Reshaping a nanobody against a UBN2_2 domain

The surface this nanobody covers is largely helical, with an adjoining loop, and mixes acidic, basic and hydrophobic side chains. It belongs to a UBN2_2 domain-containing protein from Pentapetalae. Every structure here, and every gain, loss or tie, is a computational estimate rather than a measurement.

Target: MLFYLTTLNLSRFLIENAPTLSVGESDVQAFSAVDAWKHSDYLCRNYIMNSLHDSFYSVYQGFKTAKELWKSLDRKYKSEDAGAKKFLVERFLDFKMVDSRTIMGQVQEFQVLLHEIQAEGMVLNESFQVVVVIEKLPPGWKDFKNYLKHKRKEMTMEDLVVELQIEEDNKNSGNISSFLLLLR

Starting nanobody: QVQLQESGGGLVQAGGSLRLSCAASERTISDYNMGWFRQGPGKEREFAAAIGRRFGRTYYADSVKGRFTISRDNDKNTVYLQMNSLKPDDTAVYYCAAAVNLRTRYGLLPEDVDYWGQGTQVTVSS

Numbering runs sequentially along each chain, without an antibody scheme. Replacements are always in the binder, and each variant is built on and compared with the incumbent, the best design so far.

Q: What happens with R57Y in CDR2 and R105Y in CDR3?

A: The variant underperforms in silico. Binder R57 forms a salt bridge with target E90, while R105 pairs with target D81 and rests against A84 and F87. Tyrosine cannot supply those charges, a plausible cause, though the model cannot place the variant reliably.

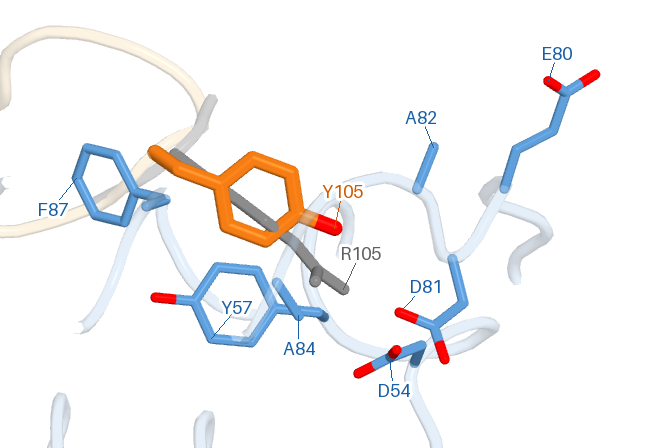
R105Y laid onto the earlier pose near target D81, A84 and F87, with the old side chain gray, the new one orange and target residues blue. These views use one predicted model apiece and draw its polar contacts as dashes; the text goes by what most predictions agree on, which may be fewer bonds.

Q: How does R103G in CDR3 fare?

A: It is a predicted loss. The arginine lies against target Y42 and forms a salt bridge with E109, despite the like charge of target R101 nearby. No dependable pose emerges, but glycine offers neither reach nor charge, so this side chain probably matters.

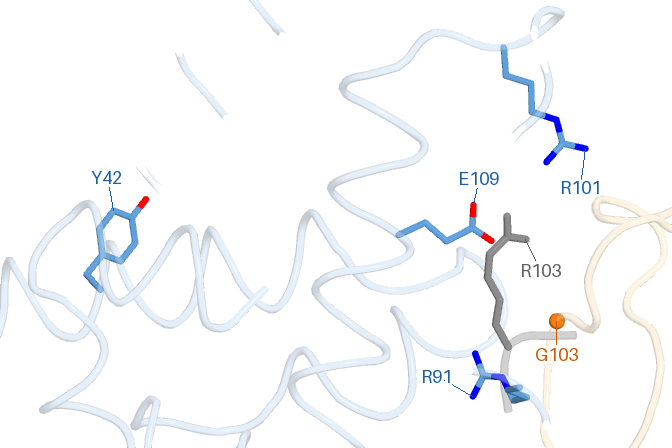
R103G with target Y42, R91, R101 and E109.

Q: And R54S in CDR2?

A: This is a predicted gain, and it becomes the incumbent. The salt bridge to target D94 gives way to hydrogen bonds from serine's side chain and backbone. The pose shifts, and binder R53 settles against target D94 and K96, suggesting that a smaller residue lets the loop sit closer.

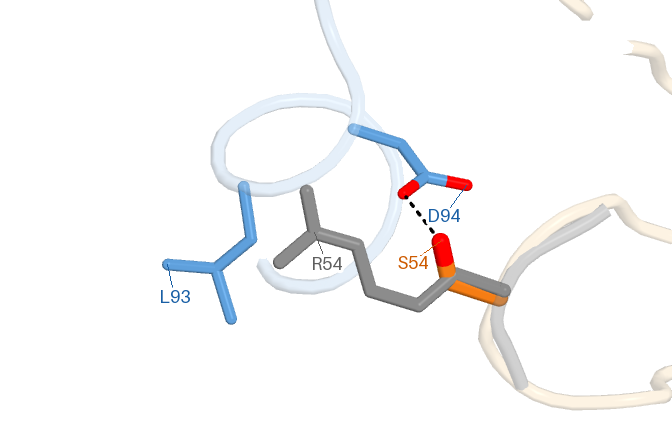
R54S with target L93 and D94.

Q: What if R57Y comes with N101K in CDR3?

A: By the model, this variant is far less likely to bind, and its pose is uncertain. It gives up the salt bridge to target E90 and replaces the asparagine that hydrogen-bonds to the backbone of target K96. Lysine may also be unwelcome near that basic residue.

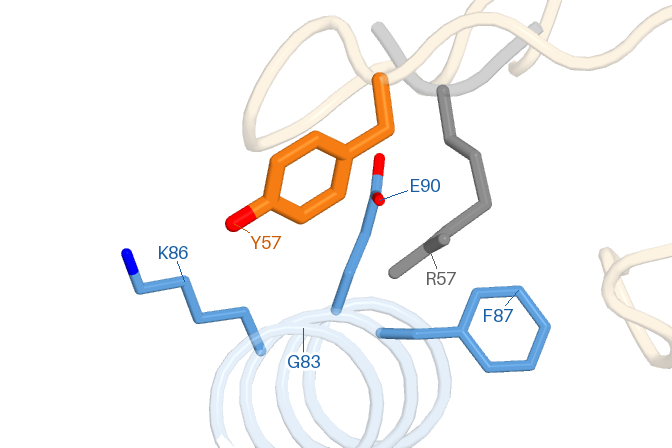
R57Y with target K86, F87 and E90.

Q: What about D31Y in CDR1 with V100L in CDR3?

A: The predicted loss is large. Binder D31 only grazes target K96, whereas V100 nestles against K96 and V98. Larger side chains might crowd this loop, but without a trustworthy pose that remains a guess.

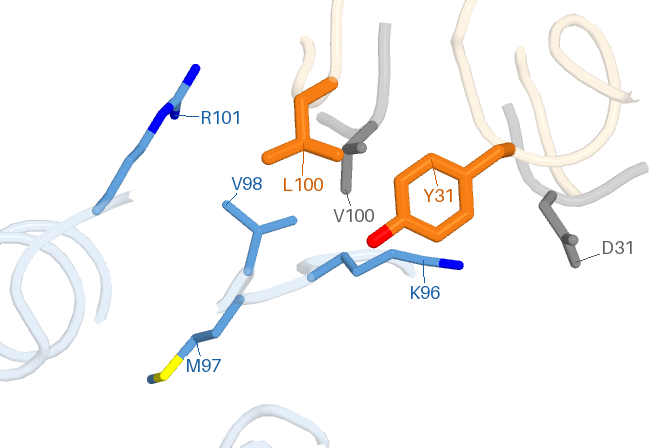
V100L and D31Y with target K96, M97 and V98.

Q: How do L102I and T104S, both in CDR3, compare?

A: The pair outperforms in silico and is carried forward. Isoleucine makes lighter contact with target F87 than leucine did, while serine trades threonine's faint touch on F87 for a hydrogen bond to target Y57. In the shifted pose, binder R103 reaches target Y42 and N50, and R105 pairs with target D54. Neither replacement can claim the credit alone.

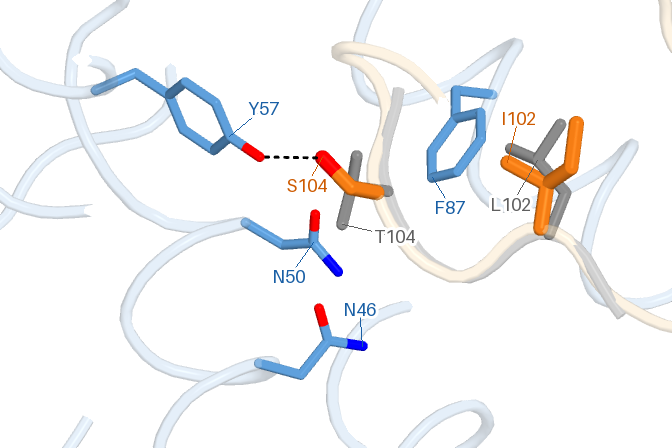
T104S and L102I near target Y57 and F87, with the old binder laid onto the new pose.

Q: What comes of N33H in CDR1 with R53H in CDR2?

A: The model calls it a tie, so the incumbent stays. H33 presses on target D94, which asparagine only brushed. H53 loses arginine's salt bridge to D94 but turns a like-charge encounter with target K96 into a hydrogen bond. These effects may cancel.

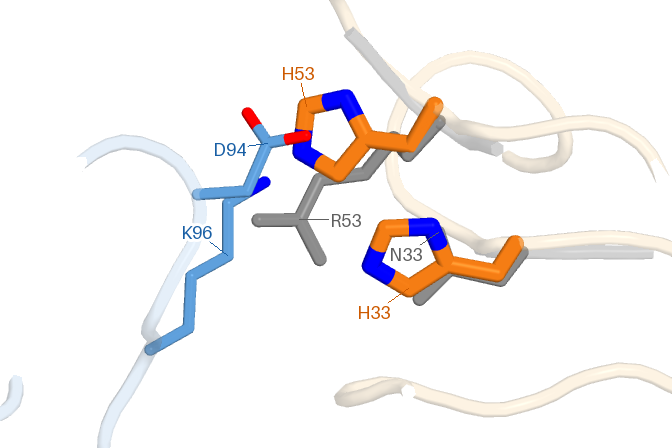
R53H and N33H with target D94 and K96.

Q: What does S54G do in CDR2?

A: Predicted binding is essentially unchanged. Glycine hydrogen-bonds to target D94 through its backbone in place of serine's hydroxyl, though binder R53 loses its salt bridge there. Small size seems to matter more than the hydroxyl.

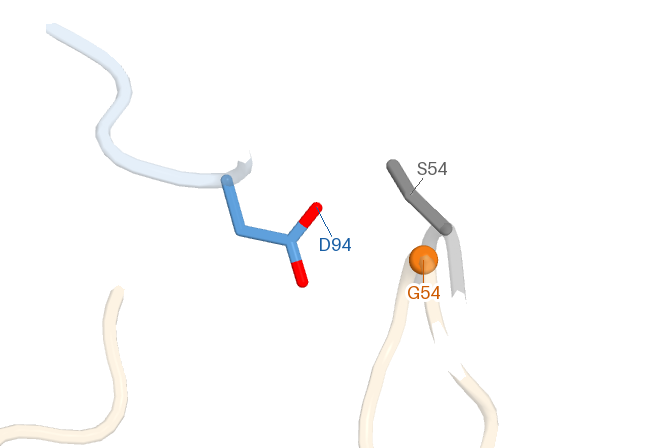
S54G with target D94.

Q: And S104R in CDR3?

A: It performs about as well as the incumbent in silico. The hydrogen bond to target Y57 disappears and arginine merely skims F87, while binder R105 parts from target D54. Those polar contacts appear dispensable.

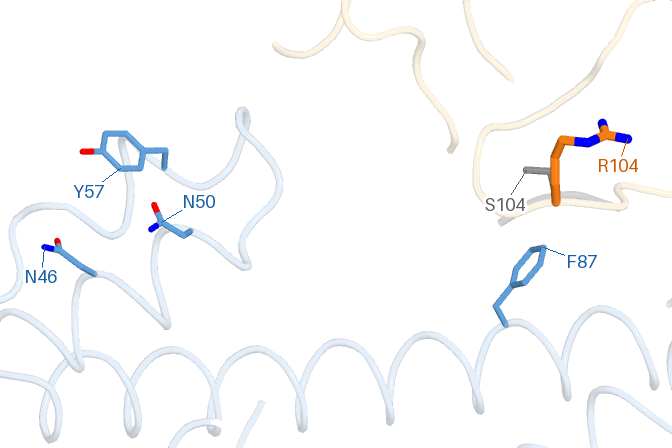
S104R with target N46, N50, Y57 and F87.

Q: How do N101I and E111M fare in CDR3?

A: They bring a large predicted loss. Isoleucine's side chain cannot repeat asparagine's hydrogen bond to the backbone of target K96, and methionine abandons glutamate's contact with target Y42. That Y42 contact also vanishes in the neutral S104R variant, so suspicion falls on position 101, without proof.

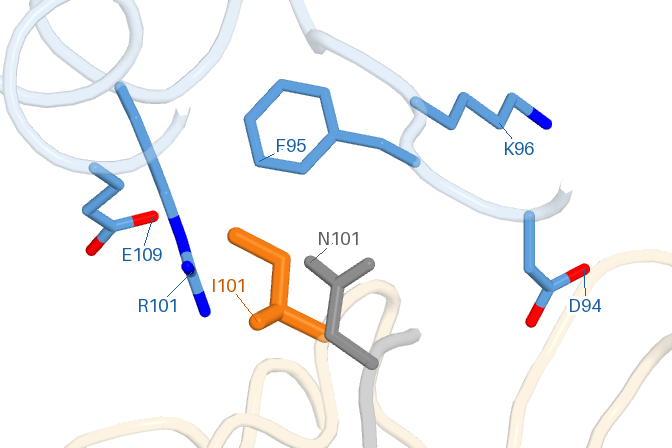
N101I with target F95, K96, R101 and E109.

Q: What about F55N in CDR2 with R103K in CDR3?

A: Binding is less likely, by the model. Phenylalanine covers target E90, L93 and D94, whereas asparagine scarcely reaches E90. Lysine keeps the salt bridge to target E109 but loses arginine's contacts with Y42, N46, N50 and R91 as the pose shifts. Either loss could be responsible.

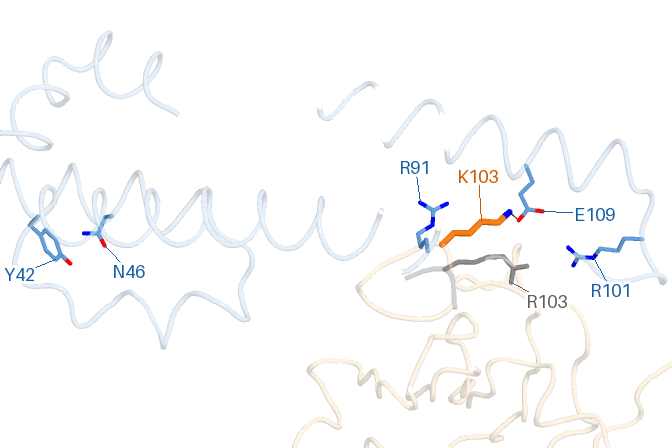
R103K with target Y42, N46, R91 and E109.

Q: Where does Y106F in CDR3 leave things?

A: Level with the incumbent, in silico. Tyrosine hydrogen-bonds to target D54 and leans on D54 and Y57. Phenylalanine, lacking the hydroxyl, holds no lasting contact, so this patch seems to contribute little.

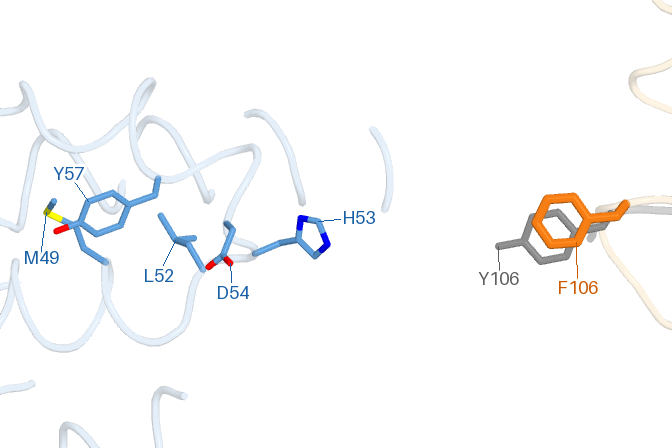
Y106F with target H53, D54 and Y57.

Q: What follows from D31W in CDR1 and L109G in CDR3?

A: A predicted loss. Tryptophan finds no stable partner where aspartate grazed target K96, and glycine keeps only a trace of leucine's light contact with target Y42, N46 and Y57. Binder Y106 also eases off target D54. Such marginal contacts do not explain the result.

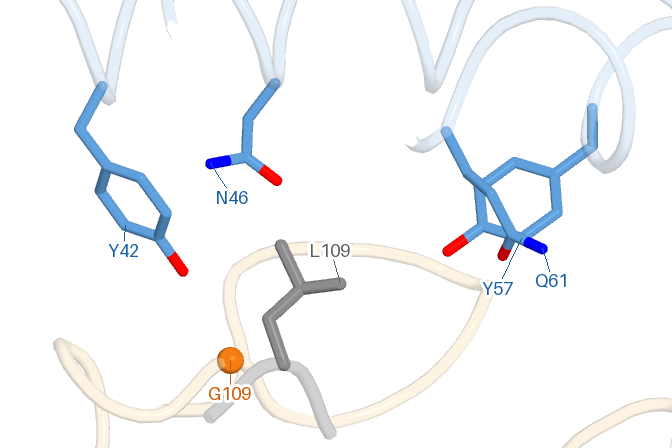
L109G with target Y42, N46 and Y57.

Q: How does Y106W in CDR3 compare?

A: It makes no real difference to the prediction. The larger ring gives up the hydrogen bond to target D54 and only brushes M49, N50 and D54. This position appears indifferent to which aromatic it holds.

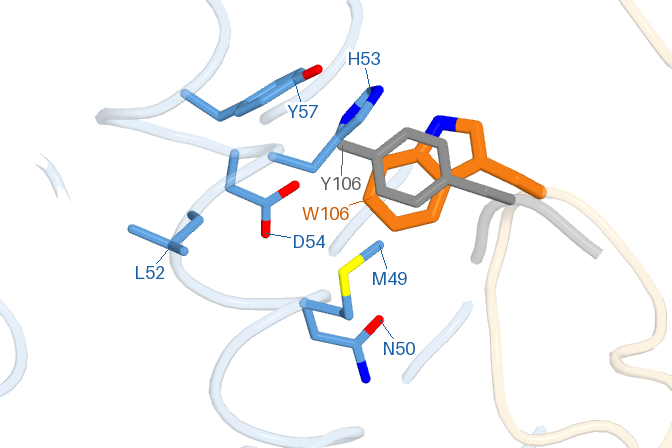
Y106W with target M49, N50, D54 and Y57.

Q: What happens with R103P and S104T in CDR3?

A: The variant underperforms badly in silico. Proline retains just a backbone hydrogen bond to target R91, forfeiting the E109 salt bridge, and threonine loses serine's bond to target Y57. The pose moves as well. Given R103G, the missing arginine is the likelier cause.

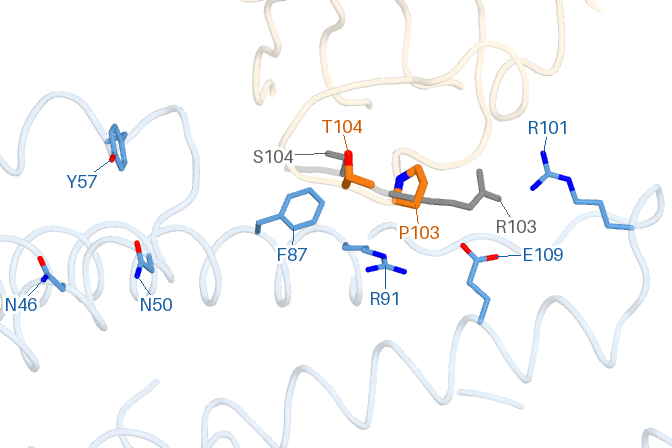
R103P and S104T with target Y57, F87, R91 and E109.

Q: And F55L in CDR2?

A: The model finds it less likely to bind. Leucine still rests on target E90 but no longer spans L93 and D94. With no other replacement involved, this suggests that the broad ring matters beyond simply being hydrophobic.

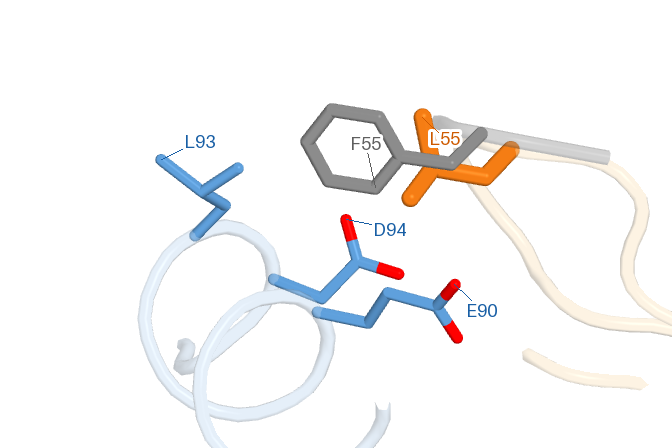
F55L with target E90, L93 and D94.

Q: What do R105Q and D112S do in CDR3?

A: The prediction shows neither gain nor loss. Glutamine drops the salt bridges to target D54 and D81 but stays against F87 in a shifted pose, and serine loses aspartate's hydrogen bond to target Y42. Charge at position 105 looks optional in this incumbent.

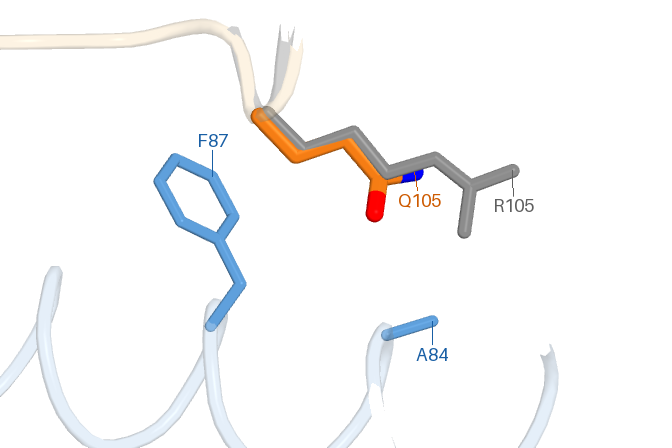
R105Q near target A84 and F87, with the old binder laid onto the new pose.

Q: What about N33H in CDR1 with L109P in CDR3?

A: The pair gives a predicted gain and becomes the incumbent. Histidine again firms up a faint contact with target D94, this time with binder R53 retained. Proline makes no persistent contact where leucine brushed target Y42, N46 and Y57, and binder R103 and S104 let go of that region. Better packing or a stiffer loop could help, but neither replacement is tested alone.

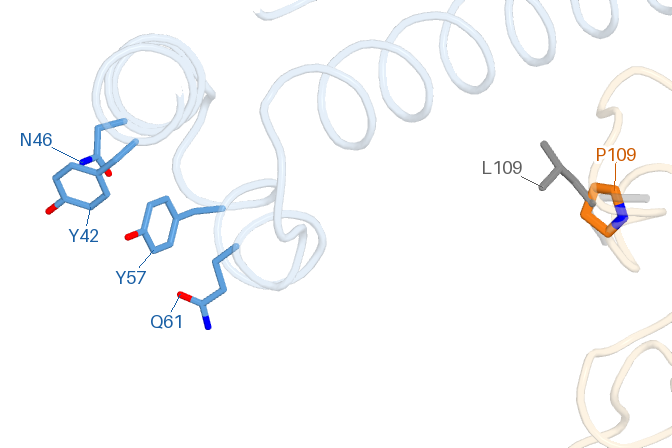
L109P with target Y42, N46 and Y57.

That variant is the best overall, carrying N33H, R54S, L102I, T104S and L109P. It far outperforms the start in silico, with moderate confidence in its modelled interface.

Final nanobody: QVQLQESGGGLVQAGGSLRLSCAASERTISDYHMGWFRQGPGKEREFAAAIGRSFGRTYYADSVKGRFTISRDNDKNTVYLQMNSLKPDDTAVYYCAAAVNIRSRYGLPPEDVDYWGQGTQVTVSS

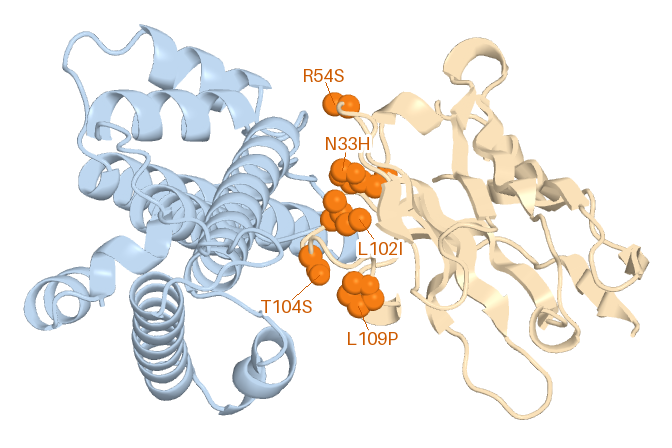
The whole final complex, with the target pale blue, the binder pale orange and side chains that differ from the start as orange spheres.

So what does this target want? The predictions favor close coverage of its surface from F87 to V98. Around target D94, that means a broad aromatic at binder position 55, a small residue at 54 and, less certainly, histidine at 33 alongside R53. Along the target's loop, they favor keeping binder V100 against K96 and V98, and binder N101 for its hydrogen bond to the K96 backbone.

Salt bridges flank this core: binder R57 with target E90, R103 with target E109, and D114 with target R101. Only R103 is tested alone, and D114 is never varied. Binder R57, Y59 and R105 cover target F87, while positions 104 to 106 tolerate some change and their polar contacts with target D54 and Y57 seem expendable.

The predictions argue against shrinking F55 or stripping R103 of its long, charged side chain. More tentatively, since these come only in pairs, they disfavor tyrosine at 57, bulky aromatics at 31 and replacements at 100 or 101.